User: A phenylalanine lies on one helix of this site, among methionines and acidic side chains. The target is an adenosylcobinamide kinase from Actinomycetes, possibly just one domain.

Target sequence: MSIYFVAGGARSGKSRKGEELALTLSGASKPIFIATAEAVDDEMTKRIQKHQNDRGDAFSLVEEPKNLSKALKEIDTHATVLVDCLTLWLSNNMMGEGSDSNESVIAAARARKGATIFISNEVGEGIVPMHPVSREFRDLSGIMNQQFAQAAEKVYFMKFGIAQELK

Starting nanobody: QVQLQESGGGLVQPGGSLRLSCAASGRTISTYYASWFRQAPGKEREFVATASKSGGSTFYADSVQGRFTVSRDNAKNTVYLQMNSLKPEDTAVYYCAISRLPVIGSEDSYWGQGTQVTVSS

The predicted pose of the binder on its target:
């Protein structure tokens, strides 16, 4: 049961770092990529397909925007799993839109024997949100990041494409 | 290509009502937070209202609470703002915005071109 947490801002290199970790930890086995983006429109579908094409055959794709804890329980317990990203998963579940939870996802990851790598966007640092939903999201994202970072064995913060190990 | 087209603005007397519509094309908006903002001349753009992705939860600026109602019809790919008990202070260009995260200005955020609302006697 190995949990890795990779956080950073937009274009920080966090997705690349997560992919590199997943490939290293998976060795000869094919890791699983869980995409939390909702593929309900043509642009998001194109983005998911482009990312899968860019990864080639290195990863198996699972699309699961909301029920991440269920997906983690159903995946081969020995497989290396990369989740991209917790930030969209939070957005997909908040305000009564879904029922998954930080605790359930962490518990599901802990029960696995293979590594689970979570990618998260750093939100709200240096920016004061201008409306109530943005403030709630910033606060929930901060709590989420603390909980996943506390549960992780390794925590990386990405800045300028450089990984800083925080744990 | 995502386009948001606001309509329903115009001139109305104080105490009157208007209903704004924001029709989206090029993108299904059901997975986006939908918001209304407004900007009066010489002022910063300010938050008015937000509807959750399903429309089941709504949030309002204090200045419009109880007078304005945001809603959405995801089957019609449209967001609405019902504005009642209008005041001269509500005069502004009203903008519709959608975003996948509830953080305006993030990636996957889009704005309409705006519709003028003028409240004057």
């Amino acid at each position: 049961m190995s949990i890795y947490f990779v956080a950073g801002g937009a274009r920080s290199g966090k997705s690349r770092k997560g992919e590199e970790l997943a490939l290293t930890l998976s060795g000869a086995s094919k890791p699983i990529f869980i995409a939390t983006a909702e593929a309900v429109d043509d642009e998001m579908t194109k983005r998911i397909q482009k990312h899968q094409n860019d990864r080639g055959d290195a990863f198996s794709l699972v699309e699961e925007p909301k029920n991440l804890s269920k997906a983690l329980k159903e995946i081969d317990t020995h497989a290396t799993v990369l989740v991209d990203c917790l930030t969209l998963w939070l957005s997909n579940n908040m305000m009564g839109e879904g029922s998954d939870s930080n605790e359930s996802v962490i518990a599901a990851a802990r029960a696995r024997k293979g590594a689970t790598i979570f990618i998260s966007n750093e939100v709200g640092e240096g920016i004061v949100p201008m409306h109530p939903v943005s403030r709630e999201f910033r606060d929930l994202s901060g709590i989420m990041n603390q909980q996943f970072a506390q549960a992780a064995e390794k925590v990386y913060f990405m800045k300028f494409g450089i990984a800083q190990e925080l744990k | 290509q995502v386009q948001l087209q606001e309509s329903g603005g115009g001139l109305v007397q104080p105490g009157g009502s208007l209903r704004l519509s924001c029709a989206a094309s090029g993108r299904t908006i059901s997975t986006y937070y939908a918001s209304w903002f407004r900007q009066a001349p010489g002022k910063e753009r300010e938050f008015v209202a937000t509807a959750s992705k399903s429309g089941g939860s709504t949030f309002y600026a204090d200045s419009v609470q109880g007078r304005f109602t945001v809603s959405r019809d995801n089957a019609k790919n449209t967001v609405y703002l019902q504005m009642n008990s209008l005041k001269p202070e509500d005069t502004a260009v009203y903008y519709c915005a959608i975003s996948r995260l509830p953080v305006i200005g993030s990636e996957d955020s889009y704005w309409g071109q705006g519709t003028q609302v003028t409240v004057s006697s």

How do they meet?

Reply: The nanobody's CDR3 loop covers that phenylalanine, the target's Phe137, while CDR1 faces Glu38 to Glu43 and CDR2 faces Ser91 to Glu97. Numbering is sequential along each chain, and every mutation is in the nanobody. All structures and binding effects here are model predictions, so experiments might disagree.

User: What happens with lysine 53 to asparagine plus valine 103 to histidine?

Reply: Predicted affinity falls sharply. Lys53 forms a salt bridge with the target's Glu38 and hydrogen bonds to Ser91 and Asn92, while Val103 rests on Phe137. The mutant has no reliable pose, and either mutation could be responsible.

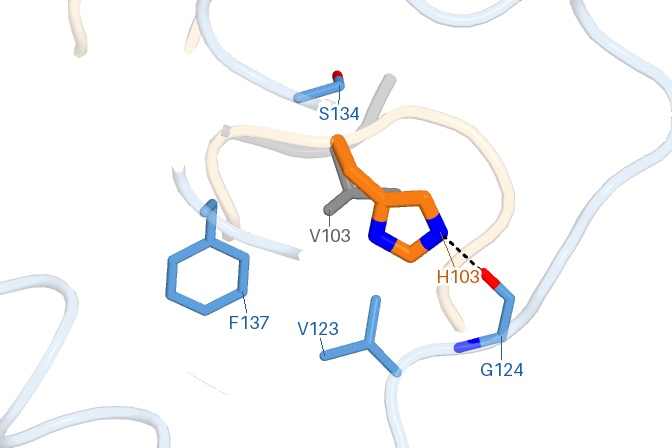
Valine 103 to histidine near the target's Ser134 and Phe137, with the old side chain gray, the new one orange and target residues blue. Here and below, any dashes link polar atoms that lie close in one sampled model; some don't hold up in repeat predictions, and the text doesn't count them.

User: And arginine 100 to isoleucine?

Reply: That is expected to be a stronger binder, and it becomes the current lead. Isoleucine gives up the salt bridge to the target's Asp41 but still contacts Met44 and keeps the backbone hydrogen bond to Ser91. The nanobody's Thr28 now bonds to Asp41 through its backbone, which may offset the loss.

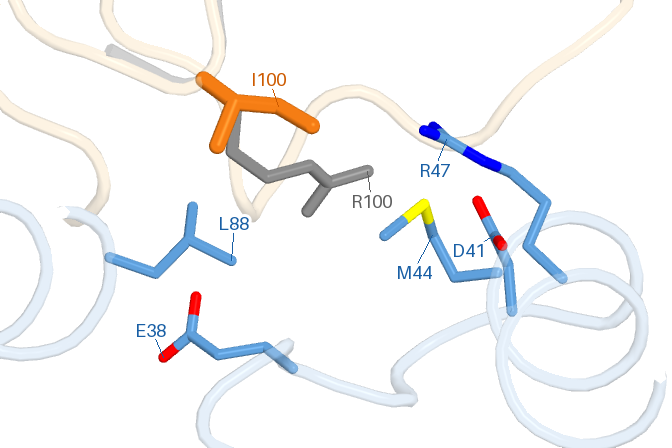
Arginine 100 to isoleucine beside the target's Asp41, Met44 and Leu88.

User: What about serine 57 to leucine?

Reply: It is much less likely to bind, by the model, and no clear pose emerges. Ser57 hydrogen bonds to the backbone of the target's Met95, so this spot may need a polar group, which leucine lacks.

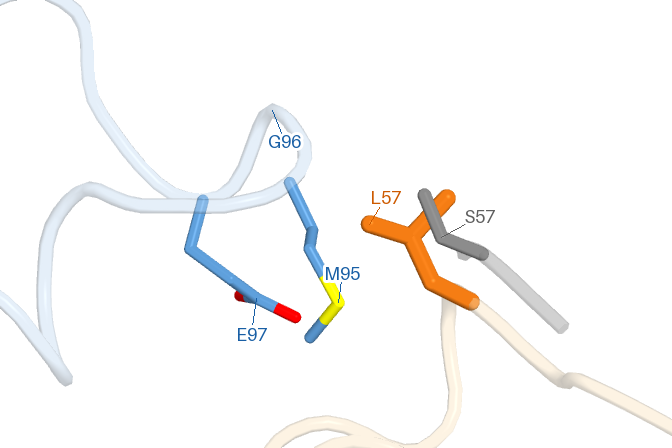
Serine 57 to leucine by the target's Met95, Gly96 and Glu97.

User: Leucine 101 to arginine?

Reply: Predicted affinity is far lower, with no dependable pose. Leu101 nestles against the target's Thr87, Leu88 and Phe137, a largely nonpolar patch that probably accommodates a long, charged side chain poorly.

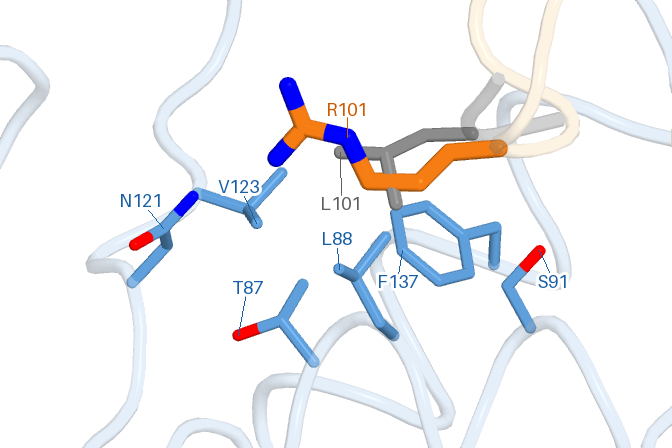
Leucine 101 to arginine among the target's Thr87, Leu88 and Phe137.

User: How does serine 54 to isoleucine fare with aspartate 108 to glycine?

Reply: The pair is expected to hurt badly. Neither replacement can make the old side-chain interaction: Ser54's hydrogen bond to the target's Glu97, or Asp108's salt bridge with Arg47. The pose becomes uncertain, and the two effects cannot be separated.

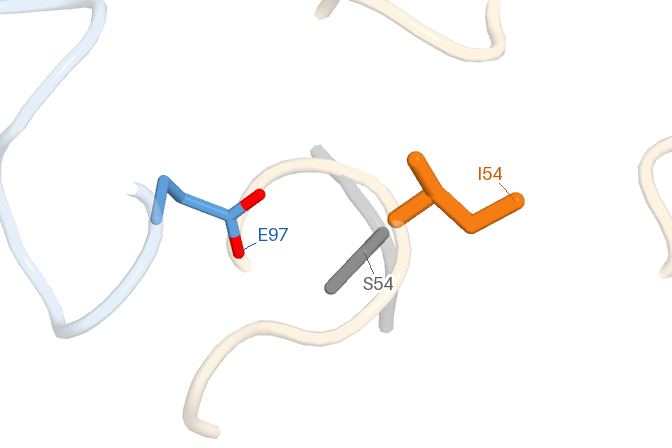
Serine 54 to isoleucine near the target's Glu97, with the mutant overlaid on the earlier pose.

User: Threonine 28 to aspartate, with serine 54 to tyrosine?

Reply: This is expected to be a weaker binder, and the model cannot place it firmly. Thr28 lies against the target's Asp41, which might repel another aspartate. Tyrosine may also be too long to reproduce serine's bond to Glu97.

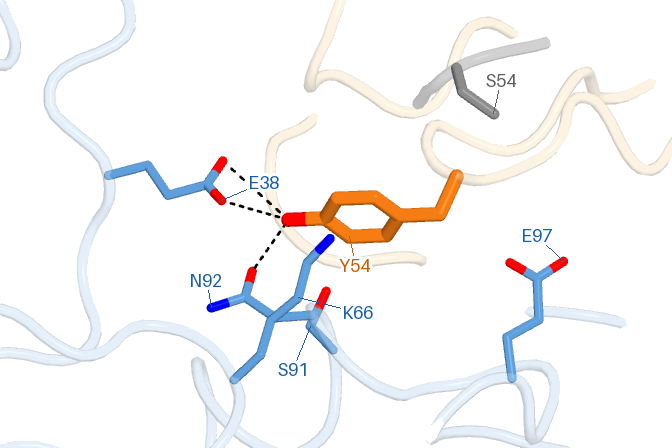
Serine 54 to tyrosine near the target's Asn92 and Glu97.

User: Arginine 27 to glycine and leucine 101 to aspartate?

Reply: Predicted affinity falls steeply, leaving no trustworthy pose. Glycine removes a salt bridge with the target's Glu43, and aspartate brings charge to the patch around Leu88 and Phe137. Both are plausible costs.

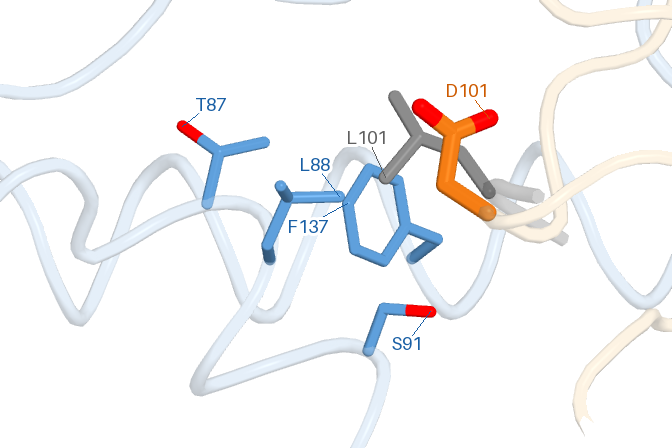
Leucine 101 to aspartate facing the target's Thr87, Leu88 and Phe137.

User: What if leucine 101 to glycine accompanies glycine 105 to aspartate?

Reply: By the model, that mutant is far less likely to bind, and its placement is unresolved. Glycine strips away the side chain covering the target's Thr87, Leu88 and Phe137. Gly105 has no lasting contact, though replacing it could alter the loop's shape.

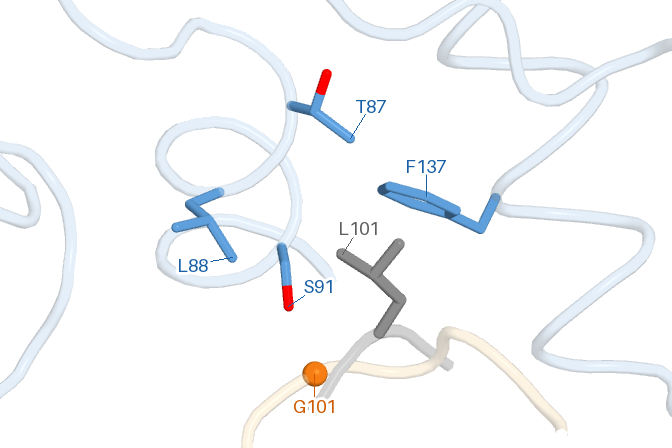
Leucine 101 to glycine opposite the target's Thr87, Leu88 and Phe137.

User: Serine 30 to glycine with isoleucine 104 to leucine?

Reply: Predicted affinity is about the same, so the current lead stays. Position 30 loses a faint contact with the target's Val40, and position 104 goes from brushing Ser134 to brushing Gly126, Ile127 and Val128. Both seem peripheral.

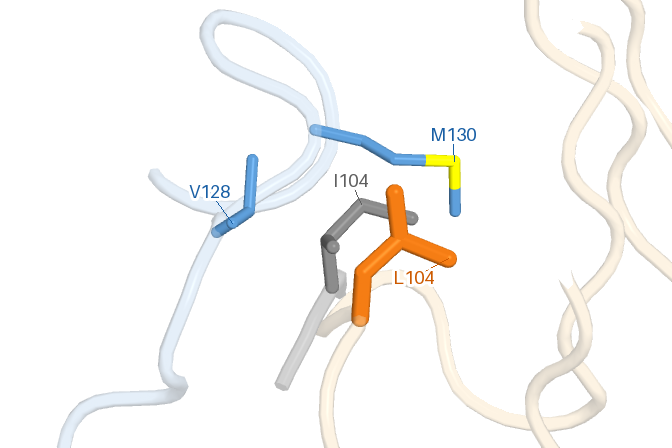
Isoleucine 104 to leucine near the target's Val128 and Met130.

User: Threonine 31 to histidine plus valine 103 to arginine?

Reply: Together they are expected to hurt, and no firm pose is found. Thr31 sits against the target's Glu38 and Val40, and Val103 against Ile127, Ser134 and Phe137. Charge may suit that mostly nonpolar second surface poorly, but the histidine could also contribute.

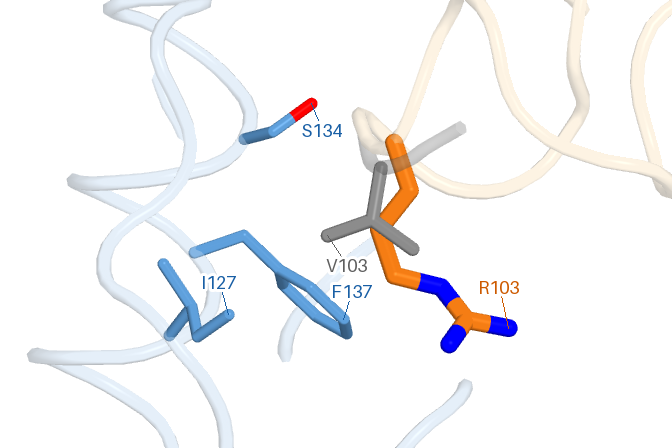
Valine 103 to arginine beside the target's Ile127, Ser134 and Phe137.

User: And serine 30 to alanine with valine 103 to tyrosine?

Reply: Predicted affinity hardly moves, and neither mutation is kept. Alanine grazes the target's Val40 as serine does. Tyrosine retains Ser134 and Phe137 but loses Ile127, while the nanobody's Ser35 and Thr50 lose hydrogen bonds to His131. There appears to be room for a ring at 103.

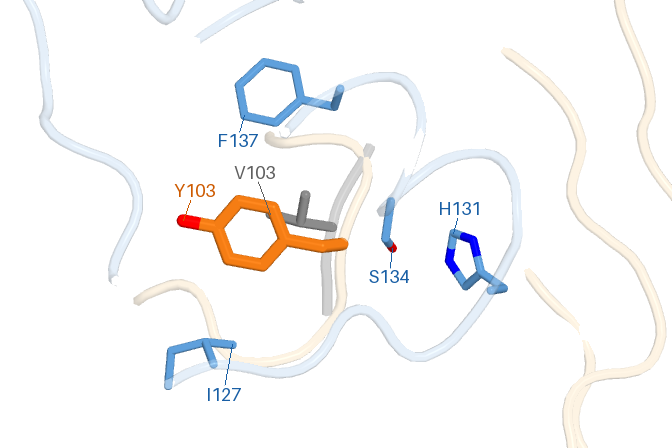
Valine 103 to tyrosine near the target's His131, Ser134 and Phe137.

User: Phenylalanine 59 to tryptophan and isoleucine 104 to phenylalanine?

Reply: Predicted affinity rises, and both enter the current lead. Where Phe59 meets only the target's Pro132, tryptophan spreads across Met95, Pro132 and Val133 and hydrogen bonds to Glu136. Position 104 still only skims Ser134. That points toward the tryptophan, although it is not tested alone.

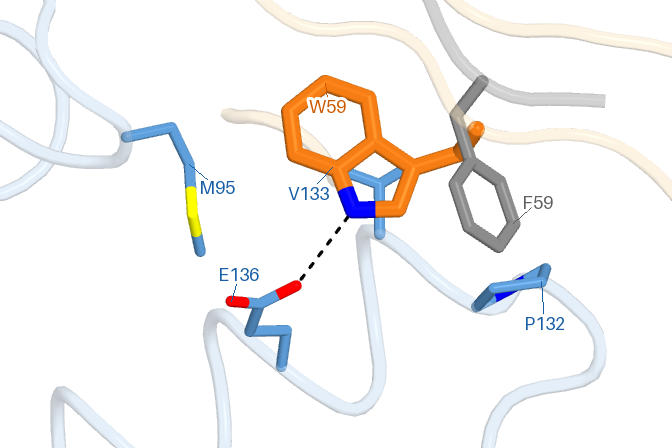
Phenylalanine 59 to tryptophan with the target's Met95, Pro132, Val133 and Glu136.

User: Threonine 31 to isoleucine with serine 57 to tyrosine?

Reply: Predicted affinity is essentially unchanged, so the current lead stands. Isoleucine keeps threonine's contacts with the target's Glu38 and Val40. Tyrosine preserves the hydrogen bond to Met95's backbone and leans on Met95 and Gly96, suggesting that bulk is acceptable at 57 if it carries a polar group.

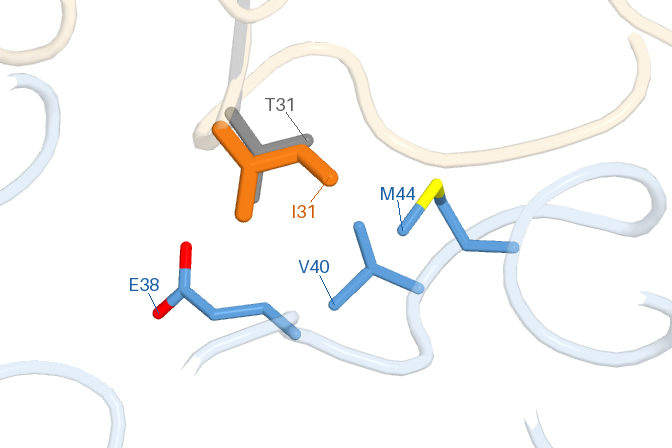
Threonine 31 to isoleucine by the target's Glu38, Val40 and Met44.

User: Lysine 53 to glycine and leucine 101 to threonine?

Reply: The model makes this one less likely to bind. Glycine forfeits the hydrogen bonds to the target's Ser91 and Asn92, and the smaller threonine touches Phe137 but not Thr87. The pose shifts, and the nanobody's Ser52 and Ser54 lose their bonds to Glu97.

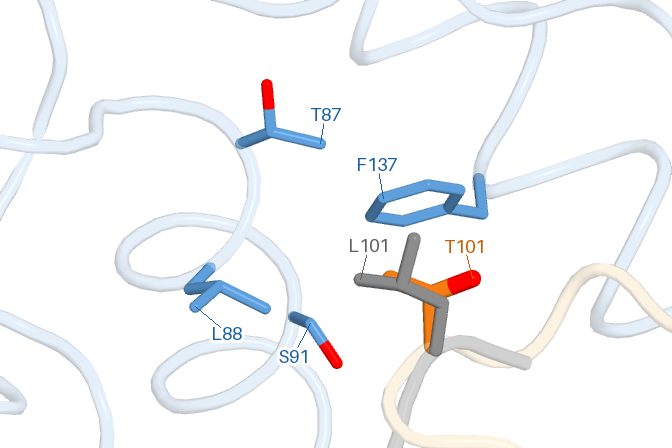
Leucine 101 to threonine near the target's Thr87, Leu88 and Phe137.

User: Serine 57 to arginine plus valine 103 to leucine?

Reply: Predicted affinity is higher, making this the current lead. Arginine trades the bond to the target's Met95 for salt bridges with Glu97 and Glu136, though the nanobody's Ser52 and Ser54 lose bonds to Glu97. Leucine settles against Ser134 and Phe137, which valine only grazes in the preceding lead. Either could supply the gain.

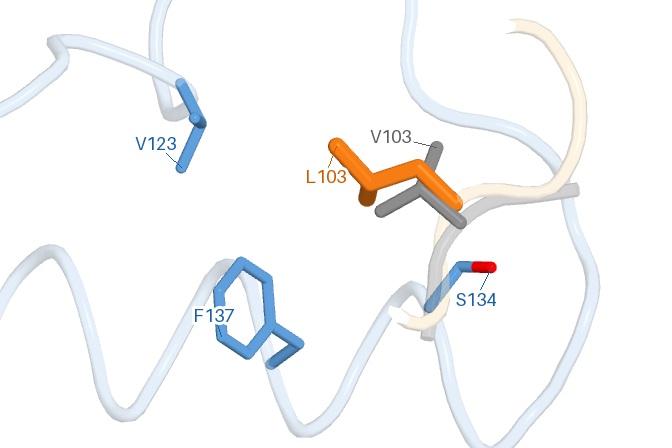
Valine 103 to leucine beside the target's Val123, Ser134 and Phe137.

User: Threonine 31 to glycine?

Reply: Predicted affinity holds level, and the threonine stays. Contact with the target's Glu38 and Val40 thins, but the nanobody's Tyr32 now meets Val40, perhaps compensating.

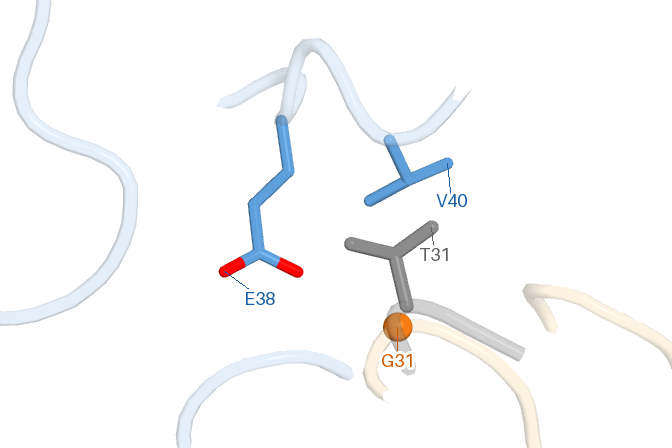
Threonine 31 to glycine facing the target's Glu38 and Val40.

User: Tyrosine 33 to aspartate with serine 52 to lysine?

Reply: Expect a much weaker binder. Tyr33 rests on the target's Ser91 and hydrogen bonds to its backbone, whereas aspartate makes no stable contact. Lys52 takes over that bond and presses on Met94, which serine only skims. The nanobody's Trp59 also loses Met95, so the lysine seems a poor substitute for the ring.

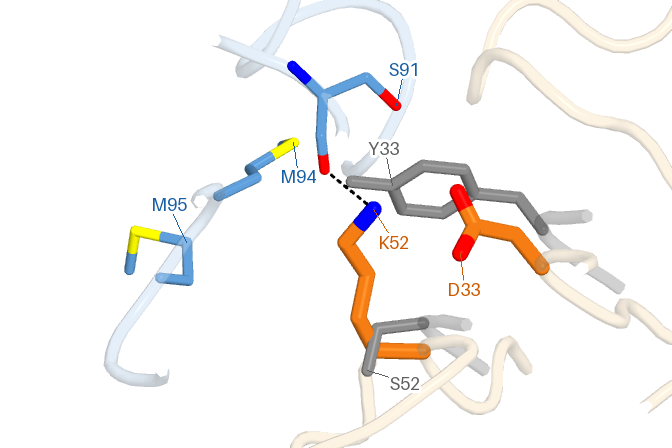
Serine 52 to lysine and tyrosine 33 to aspartate near the target's Ser91, Met94 and Met95.

User: Lysine 53 to leucine and leucine 101 to phenylalanine?

Reply: Predicted affinity is much lower. Leu53 cannot make lysine's hydrogen bonds to the target's Ser91 and Asn92. Phe101 adds Leu88 and Ser91 to its contacts with Thr87 and Phe137, so either the ring crowds the site or the lost bonds outweigh it.

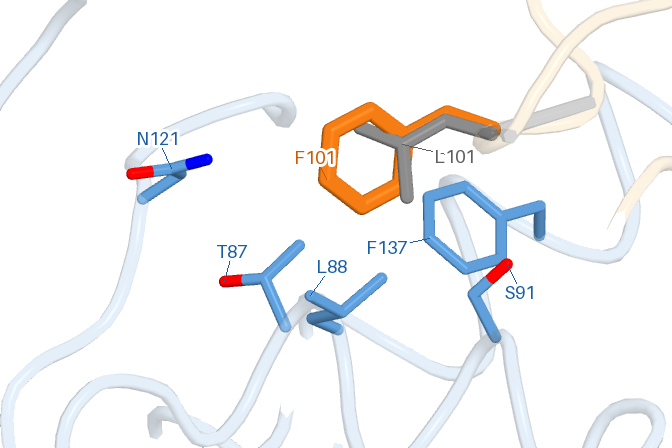
Leucine 101 to phenylalanine among the target's Thr87, Leu88, Ser91 and Phe137.

User: Which design comes out best overall?

Reply: The one carrying Arg57, Trp59, Ile100, Leu103 and Phe104. Its predicted affinity is far higher than the starting nanobody's, with moderate confidence in the modelled interface.

Its sequence: QVQLQESGGGLVQPGGSLRLSCAASGRTISTYYASWFRQAPGKEREFVATASKSGGRTWYADSVQGRFTVSRDNAKNTVYLQMNSLKPEDTAVYYCAISILPLFGSEDSYWGQGTQVTVSS

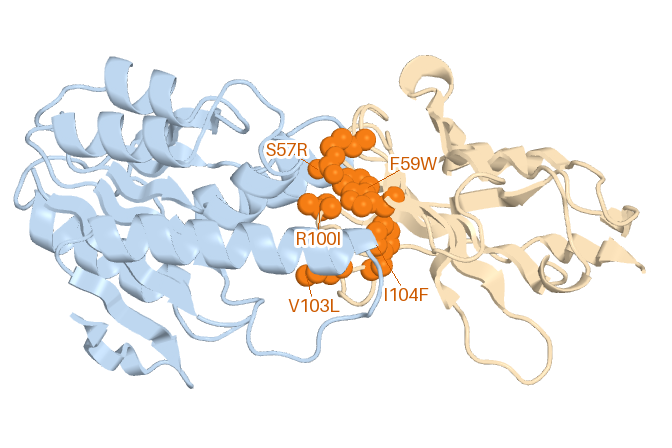
The whole final complex, with the target pale blue, the nanobody pale orange and side chains differing from the start as orange spheres.

User: So what does this target want from a binder?

Reply: The predictions favor nonpolar cover for the target's Phe137, supplied by Leu101, Pro102 and Leu103, with isoleucine preferred to arginine at 100. They favor hydrogen bonds from Tyr33 and Lys53 around the target's Ser91 and Asn92, and a broad ring at 59 over Pro132 and Val133. Charges pair up too: Arg57 with the target's Glu97 and Glu136, and Asp108 with its Arg47.

Positions 30 and 31 look tolerant. The predictions argue against charge at 101, leucine at 57, and replacing Leu101, Lys53, Tyr33 or Ser54, though much of that evidence comes from paired mutations.